# Side-chain choices in a minibinder for a DUF4935 domain-containing protein

Target sequence: MKAYLDNNIFIDIEDNSLTIEDLIKNVDSNLQVFYYSASHLQEANEIKGETQEIIIERLLNRFHTISKVTNDNYLYLDLHSNDLLKIKEKPSIVYETINQVPFAQNTMKSMANLANEEQKEAFRNLLDIDMLRINNYNPVEVIEHINSKSELMGGFTLVELIENAIGFHPQGKDFGLHNRIAGIFELLDMIGYWKDKFNEKSNYARLWDSSHTYFSSSCDYFISNDKRTRNKAKVVFEIYGIKTKVVSSKGLD

Starting binder sequence: DIVEKIEELLEKFQEEFEELEEKLQEKFGNEGIVRIFLRILYYLEVDYVVKILESLWEEERRR

Predicted complex (target, then binder):
Amino acid sequence: MKAYLDNNIFIDIEDNSLTIEDLIKNVDSNLQVFYYSASHLQEANEIKGETQEIIIERLLNRFHTISKVTNDNYLYLDLHSNDLLKIKEKPSIVYETINQVPFAQNTMKSMANLANEEQKEAFRNLLDIDMLRINNYNPVEVIEHINSKSELMGGFTLVELIENAIGFHPQGKDFGLHNRIAGIFELLDMIGYWKDKFNEKSNYARLWDSSHTYFSSSCDYFISNDKRTRNKAKVVFEIYGIKTKVVSSKGLD
Amino acid sequence: DIVEKIEELLEKFQEEFEELEEKLQEKFGNEGIVRIFLRILYYLEVDYVVKILESLWEEERRR
Repeated sequence: MKAYLDNNIFIDIEDNSLTIEDLIKNVDSNLQVFYYSASHLQEANEIKGETQEIIIERLLNRFHTISKVTNDNYLYLDLHSNDLLKIKEKPSIVYETINQVPFAQNTMKSMANLANEEQKEAFRNLLDIDMLRINNYNPVEVIEHINSKSELMGGFTLVELIENAIGFHPQGKDFGLHNRIAGIFELLDMIGYWKDKFNEKSNYARLWDSSHTYFSSSCDYFISNDKRTRNKAKVVFEIYGIKTKVVSSKGLD
Repeated sequence: DIVEKIEELLEKFQEEFEELEEKLQEKFGNEGIVRIFLRILYYLEVDYVVKILESLWEEERRR
């Protein structure tokens, strides 16, 4: 049994509020392998501290925790082969790759901030979304709810919206499942399904949640203590027939 | 140079993004639908750039 861990699981293990034995006990006694991806190191690059020495100490602790929990079992997308590859790599080495292009991170943060909360609220009002009920839908129900609004969306269902957006995208011929998942996560937030609280950080942090969901699709379990992420991941997995089980560190749906 | 390649991709998308808005408005004629497509397109580009960056750096490091 293989599991992919959301970033908050590594944080809880680092803080001694959770153990690997807890995961095996609560989720599945046959769990043997845990994975990480570059997305965890993207989030590690956001670590704050009062001094550079504190930041470095927290980074080193994070690298150590990821390495210890996963035995350096690293998942990455090879765009050349379009395959998910399972290799051994130290978190510190993956972080060096991420840290070499700080201008790209600033650009990506700026691009993510163009999707502000006021525009999303206007969109939900346009579609007459019932914000009191939207989070009560299970995955099938939220898909059907979005699709019931197709007349207000130019005749498009959820999947048709994503596929048409890809068709208009200048790079769309190179897109795969990971891009589709990123688009669906943003669409779900736009309609208000388990939407993130507004702040500048959450607007681009959703990219990492969708990446974690993508990488977890190659595992038996996706373990996350973020209910918003788990519920969006279940919708994605319903859409694409992905069998990965989505649970908390307590083994709860 | 990977940095220059990423900068070129972002600049090209930005130029094409303005044209995309016009094309979408002409095709659908509904500002709400155009906004949906533009937001999805934007996030698709960000994810694409991130994955390219991760892939290219890993490839160079492993050669």

The site on this DUF4935 domain-containing protein is largely helical. It combines nonpolar surfaces, including Met108, Met111, Phe156 and Phe168, with polar residues such as His169, His178 and Asn179. The 63-residue binder lays its second helix across the site, supported by its first.

All structures and binding effects here are computational predictions, not experimental measurements. Each design modifies the parent sequence, meaning the best binder so far. Replacements are always in the binder, and residues numbered above 63 always belong to the target.

## Design 1

Problem: What is the binding consequence of I6K, in the first helix?

Solution: Reduced predicted binding, so the parent sequence stays. Binder Ile6 has no consistent partner, whereas lysine reaches target Phe103. However, binder Phe13 loses contact with His169 and Pro170, which may outweigh that gain.

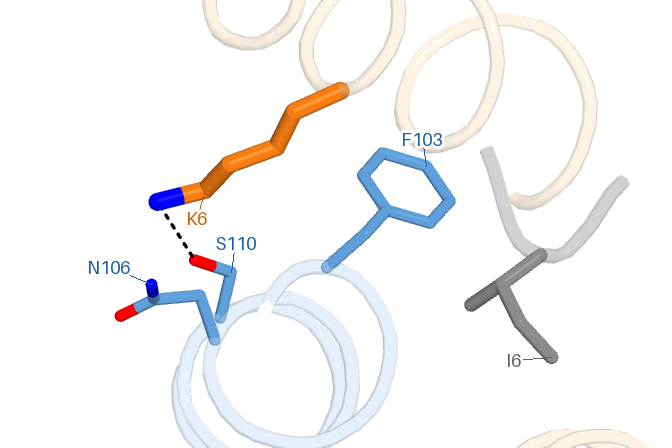
I6K near target Phe103, Asn106 and Ser110, with the old binder overlaid on the new pose, the old side chain gray, the new one orange and target residues blue. Only one of the repeated predictions is pictured each time, with dashes for its possible hydrogen bonds; the discussion ignores those that don't recur across predictions.

## Design 2

Problem: Is D47W, midway along the second helix, bad news for binding?

Solution: Yes, predicted binding suffers, and binder Asp47 stays. The aspartate hydrogen-bonds to target Asn179. Tryptophan adds contact with His178 and Ser211 but loses that bond, suggesting that a bulky ring suits this partly polar spot poorly.

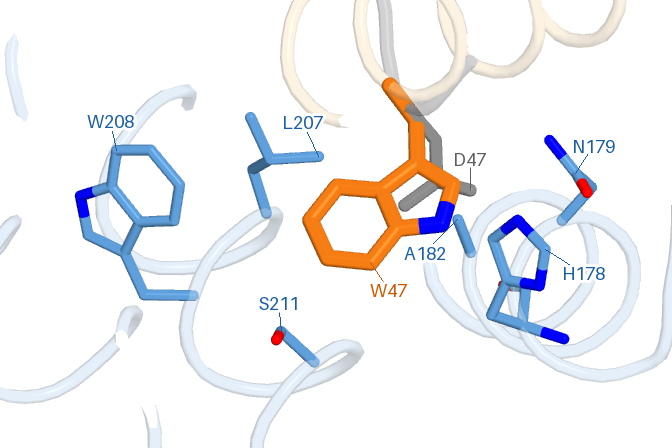
D47W among target His178, Asn179, Leu207 and Ser211.

## Design 3

Problem: Is there any binding penalty from E16L, in the first helix?

Solution: Yes, a penalty is predicted, and the replacement is dropped. Both side chains rest against target Pro170, although binder Phe13 loses its own contact with that proline. These small shifts do not clearly explain the result.

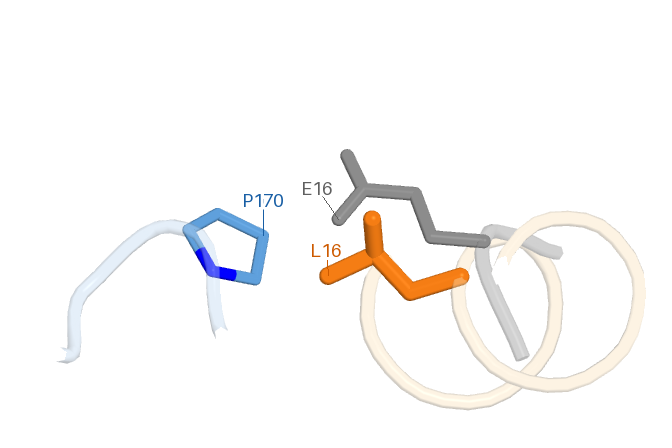
E16L beside target Pro170.

## Design 4

Problem: Does binding survive the second-helix pair Y42F/R62A intact?

Solution: Yes, predicted binding is about the same, and the parent sequence stays. Phenylalanine preserves the tyrosine's contacts with target Met111 and Leu114, while alanine removes a salt bridge to Glu89. Neither the hydroxyl nor the bridge appears essential, although opposing effects could cancel.

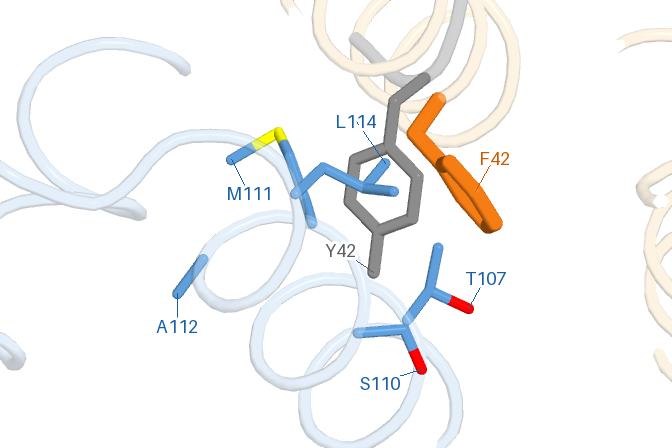
Y42F beside target Met111 and Leu114.

## Design 5

Problem: How would E45K, in the second helix, change the interaction with the target?

Solution: It is predicted to weaken it greatly, so binder Glu45 stays. The glutamate hydrogen-bonds to target His169, and lysine cannot act as an acceptor in its place. That is a plausible cause, but the new complex is too uncertain for its contacts to be interpreted.

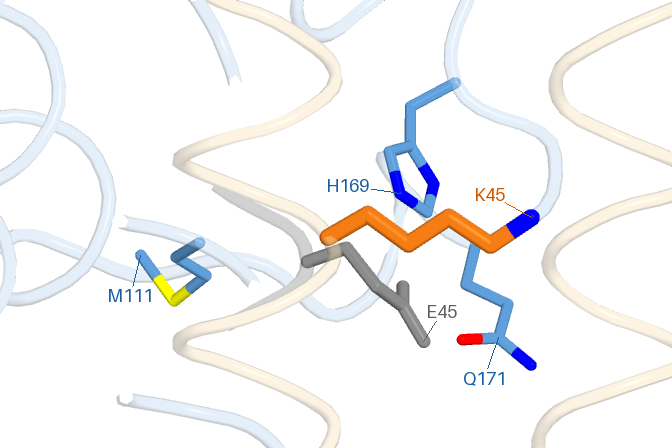
E45K with target Met111, His169 and Gln171.

## Design 6

Problem: What is the binding consequence of E58H, late in the second helix?

Solution: Enhanced predicted binding, and E58H enters the parent sequence. Binder Glu58 sits close to the similarly negative target Glu89. Histidine keeps the hydrogen bond to Tyr74 and the contact with Tyr76, and also nestles against Tyr74. Less repulsion and better aromatic packing probably both help.

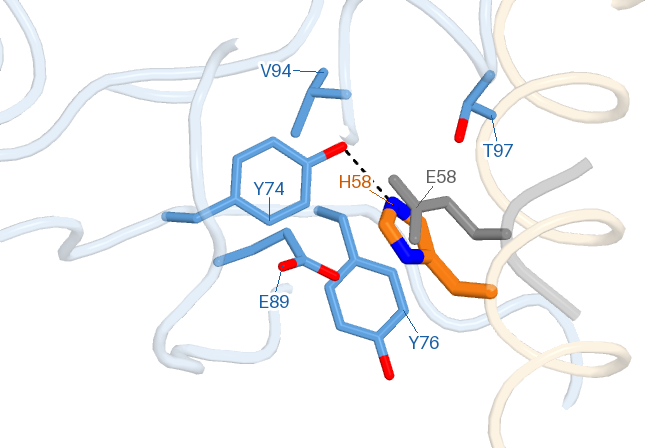
E58H near target Tyr74, Tyr76 and Glu89.

## Design 7

Problem: Is N30A, in the loop between the helices, bad news for binding?

Solution: Yes, modelled binding suffers, and the replacement is dropped. Binder Asn30 only grazes target Leu126, and alanine has no lasting partner. The contacts explain little; asparagine may better support the loop's shape.

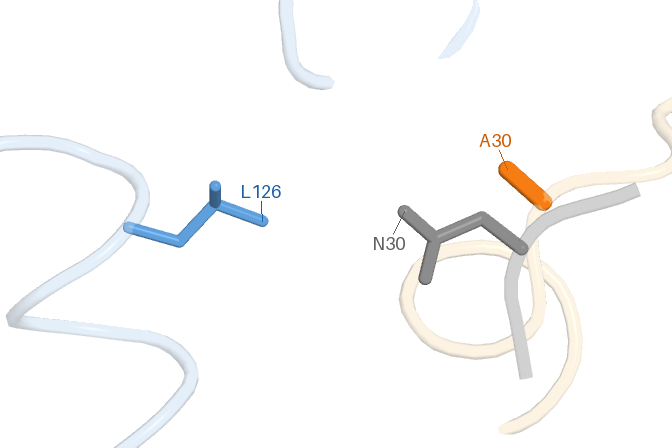
N30A near target Leu126.

## Design 8

Problem: Is there any binding penalty from Y43D/E54R, both in the second helix?

Solution: Yes, a large predicted penalty, and neither is kept. Binder Tyr43 fits against target Met111, Ala182 and Glu186 and hydrogen-bonds to the backbone of Asn203, Arg206 and Leu207. Aspartate gives up most of this and puts a negative charge beside Glu186. Binder Arg54 retains contact with target Ala38 and adds Ile98. Y43D looks the likelier cause, but it is not tested alone.

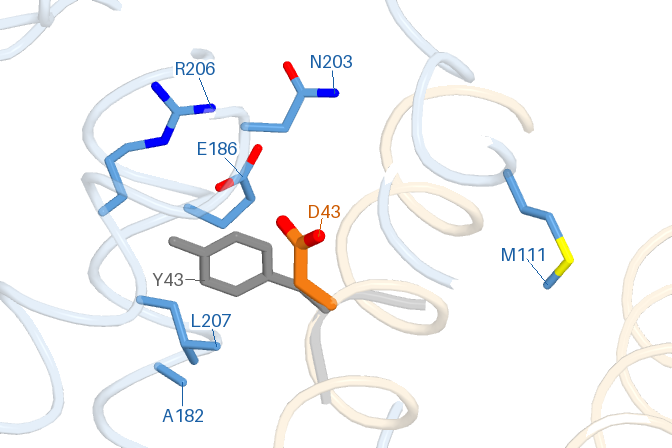
Y43D among target Glu186, Asn203, Arg206 and Leu207.

## Design 9

Problem: Does binding survive R35Y/E45K, in the second helix, intact?

Solution: No, predicted binding weakens sharply, and the pair is dropped. Tyrosine trades the arginine's hydrogen bond to the target Leu114 backbone for contacts with Ala115, Gln119 and Met190. Lysine touches Met111 and His169 but lacks the glutamate's hydrogen bond. Given design 5, E45K could account for the loss by itself.

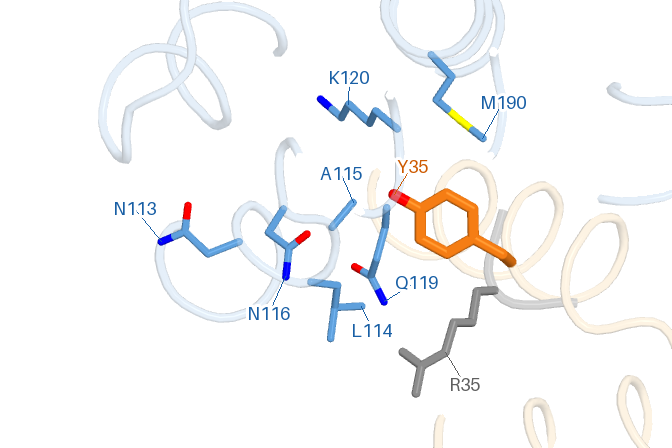
R35Y near target Leu114, Ala115, Gln119 and Met190.

## Design 10

Problem: How would the second-helix pair R35L/L44T change the interaction?

Solution: It is predicted to change little, so the parent sequence stays. Binder Leu35 exchanges the bond to the target Leu114 backbone for nonpolar contact with Ala115 and Met190. Binder Thr44 meets Phe175 and Asn179, as leucine does. Both positions seem fairly tolerant.

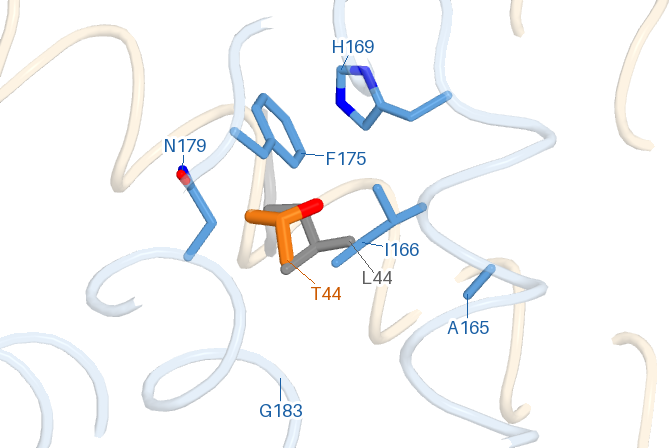
L44T beside target Phe175 and Asn179.

## Design 11

Problem: What is the binding consequence of K27R, late in the first helix?

Solution: Essentially unaltered predicted binding, and binder Lys27 stays. Lysine lies against target Phe168, whereas arginine only brushes Phe156 and Phe168. Both are long and positively charged, which may explain their similar performance.

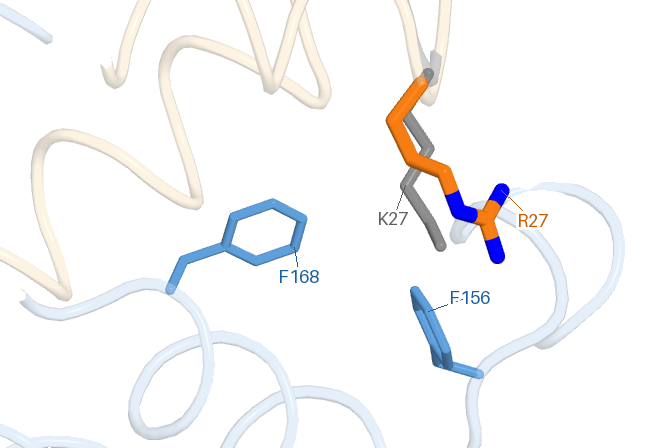
K27R near target Phe156 and Phe168.

## Design 12

Problem: Is Y42R/W57L, in the second helix, bad news for binding?

Solution: No, good news: predicted binding rises, and both enter the parent sequence. Arginine keeps the tyrosine's contacts with target Met111 and Leu114, presumably through its hydrocarbon stem, but gives up Thr107 and Ser110. Leucine still touches Thr97, without the tryptophan's hydrogen bond. Binder Leu10 now reaches Thr107 and Met111, so the first helix may settle better. Neither replacement can be credited alone.

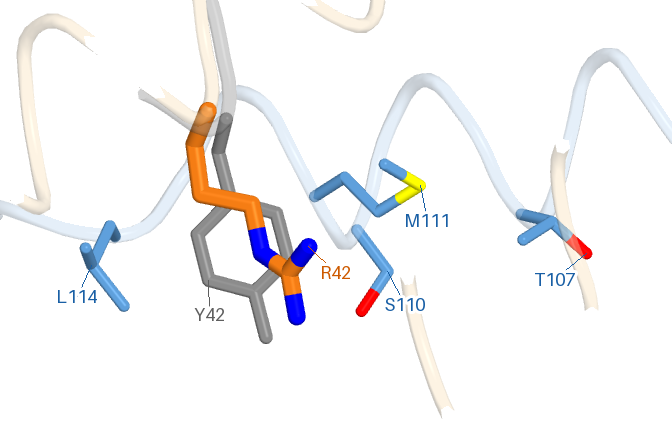
Y42R with target Thr107, Ser110, Met111 and Leu114.

## Design 13

Problem: Is there any binding penalty from L24A/D47S, one in each helix?

Solution: None is predicted, and no clear bonus either, so the parent sequence stays. Alanine gives up most of the leucine's contact with target Phe168, but binder Phe37 and Leu41 now meet that ring, perhaps compensating. Serine loses the aspartate's contacts with His178 and Ala182 yet, unlike tryptophan, still hydrogen-bonds to Asn179.

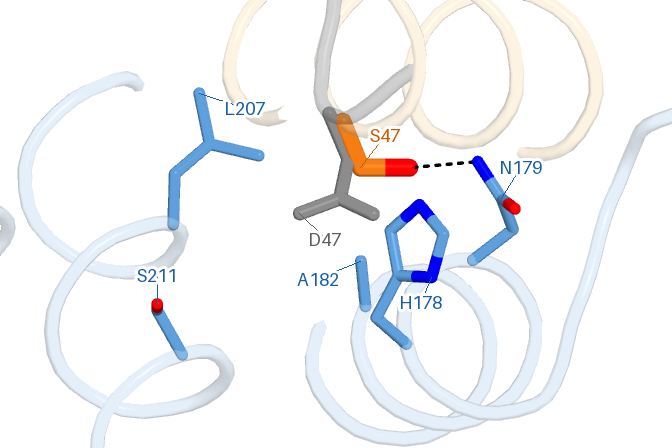
D47S near target His178, Asn179 and Ala182.

## Design 14

Problem: Does binding survive R42T/E45K, about a helical turn apart, intact?

Solution: No, computed binding weakens greatly, and neither is kept. Threonine preserves the arginine's contacts with target Met111 and Leu114. Lysine scarcely reaches His169, and the glutamate's hydrogen bond disappears, again pointing to E45K as the likely cause.

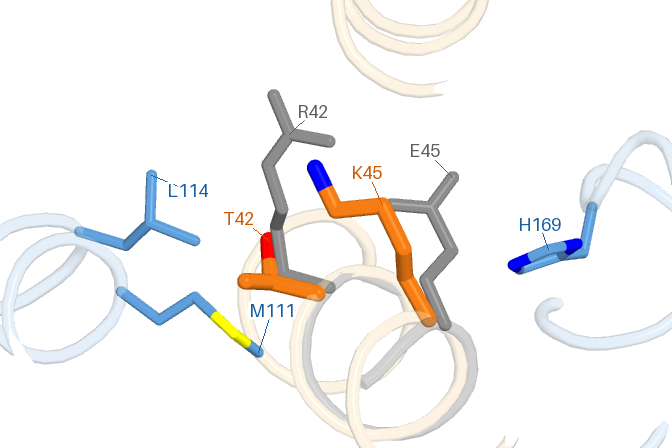
R42T/E45K with target Met111, Leu114 and His169.

## Design 15

Problem: How would Y48Q/S55F, in the second helix, change the interaction?

Solution: It is predicted to strengthen it, and both are kept. Binder Tyr48 rests against target Asp174 and Phe175. Glutamine retains the Phe175 contact and hydrogen-bonds to His178, Asn179 and the Asp174 backbone. Phenylalanine sacrifices the serine's bond to the Leu77 backbone but extends its contact from Leu79 to Asp78 and His80. The gain may come from polar pairing, broader packing or both.

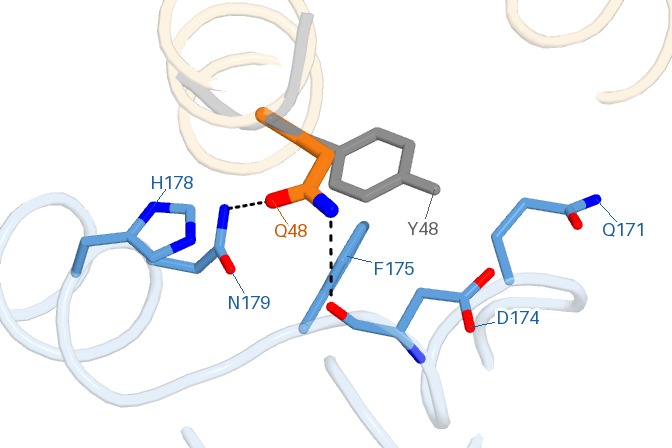
Y48Q among target Asp174, Phe175, His178 and Asn179.

## What the target wants from a binder

The best design carries Y42R/Y48Q/S55F/W57L/E58H. Its interface is modelled with confidence, and its predicted binding is far better than that of the starting binder.

Final sequence: DIVEKIEELLEKFQEEFEELEEKLQEKFGNEGIVRIFLRILRYLEVDQVVKILEFLLHEERRR

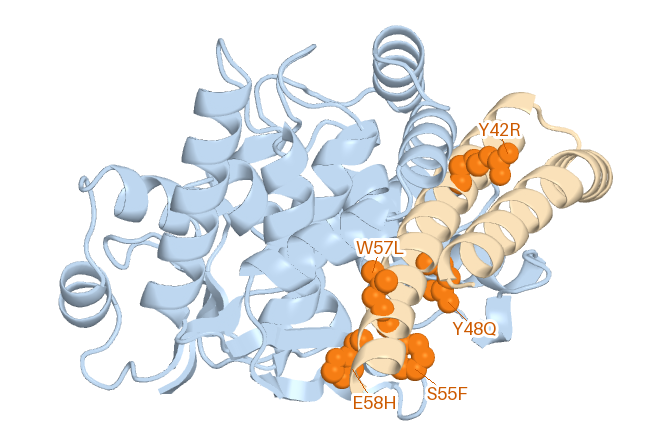
The whole final complex, with the target pale blue, the binder pale orange and side chains that differ from the start as orange spheres.

The predictions favor a second helix with a well-matched polar center. Binder Glu45, bonded to target His169, has the clearest support. Binder Tyr43 appears to anchor the helix through ring packing and bonds to the target backbone, while position 47 suits a small polar side chain that can bond to Asn179.

Around this center, the modelled interface is largely nonpolar. Binder Leu10, Val46 and Val50 cover target Met108, while binder Phe28 and Phe37 meet Phe156. The predictions also favor histidine at binder position 58 and, as pairs, Arg42 with Leu57 and Gln48 with Phe55.

In the binder, they argue against lysine at 45 above all, and against Y43D/E54R, which puts an acid beside target Glu186. They also disfavor tryptophan at 47, lysine at 6, leucine at 16 and alanine at 30.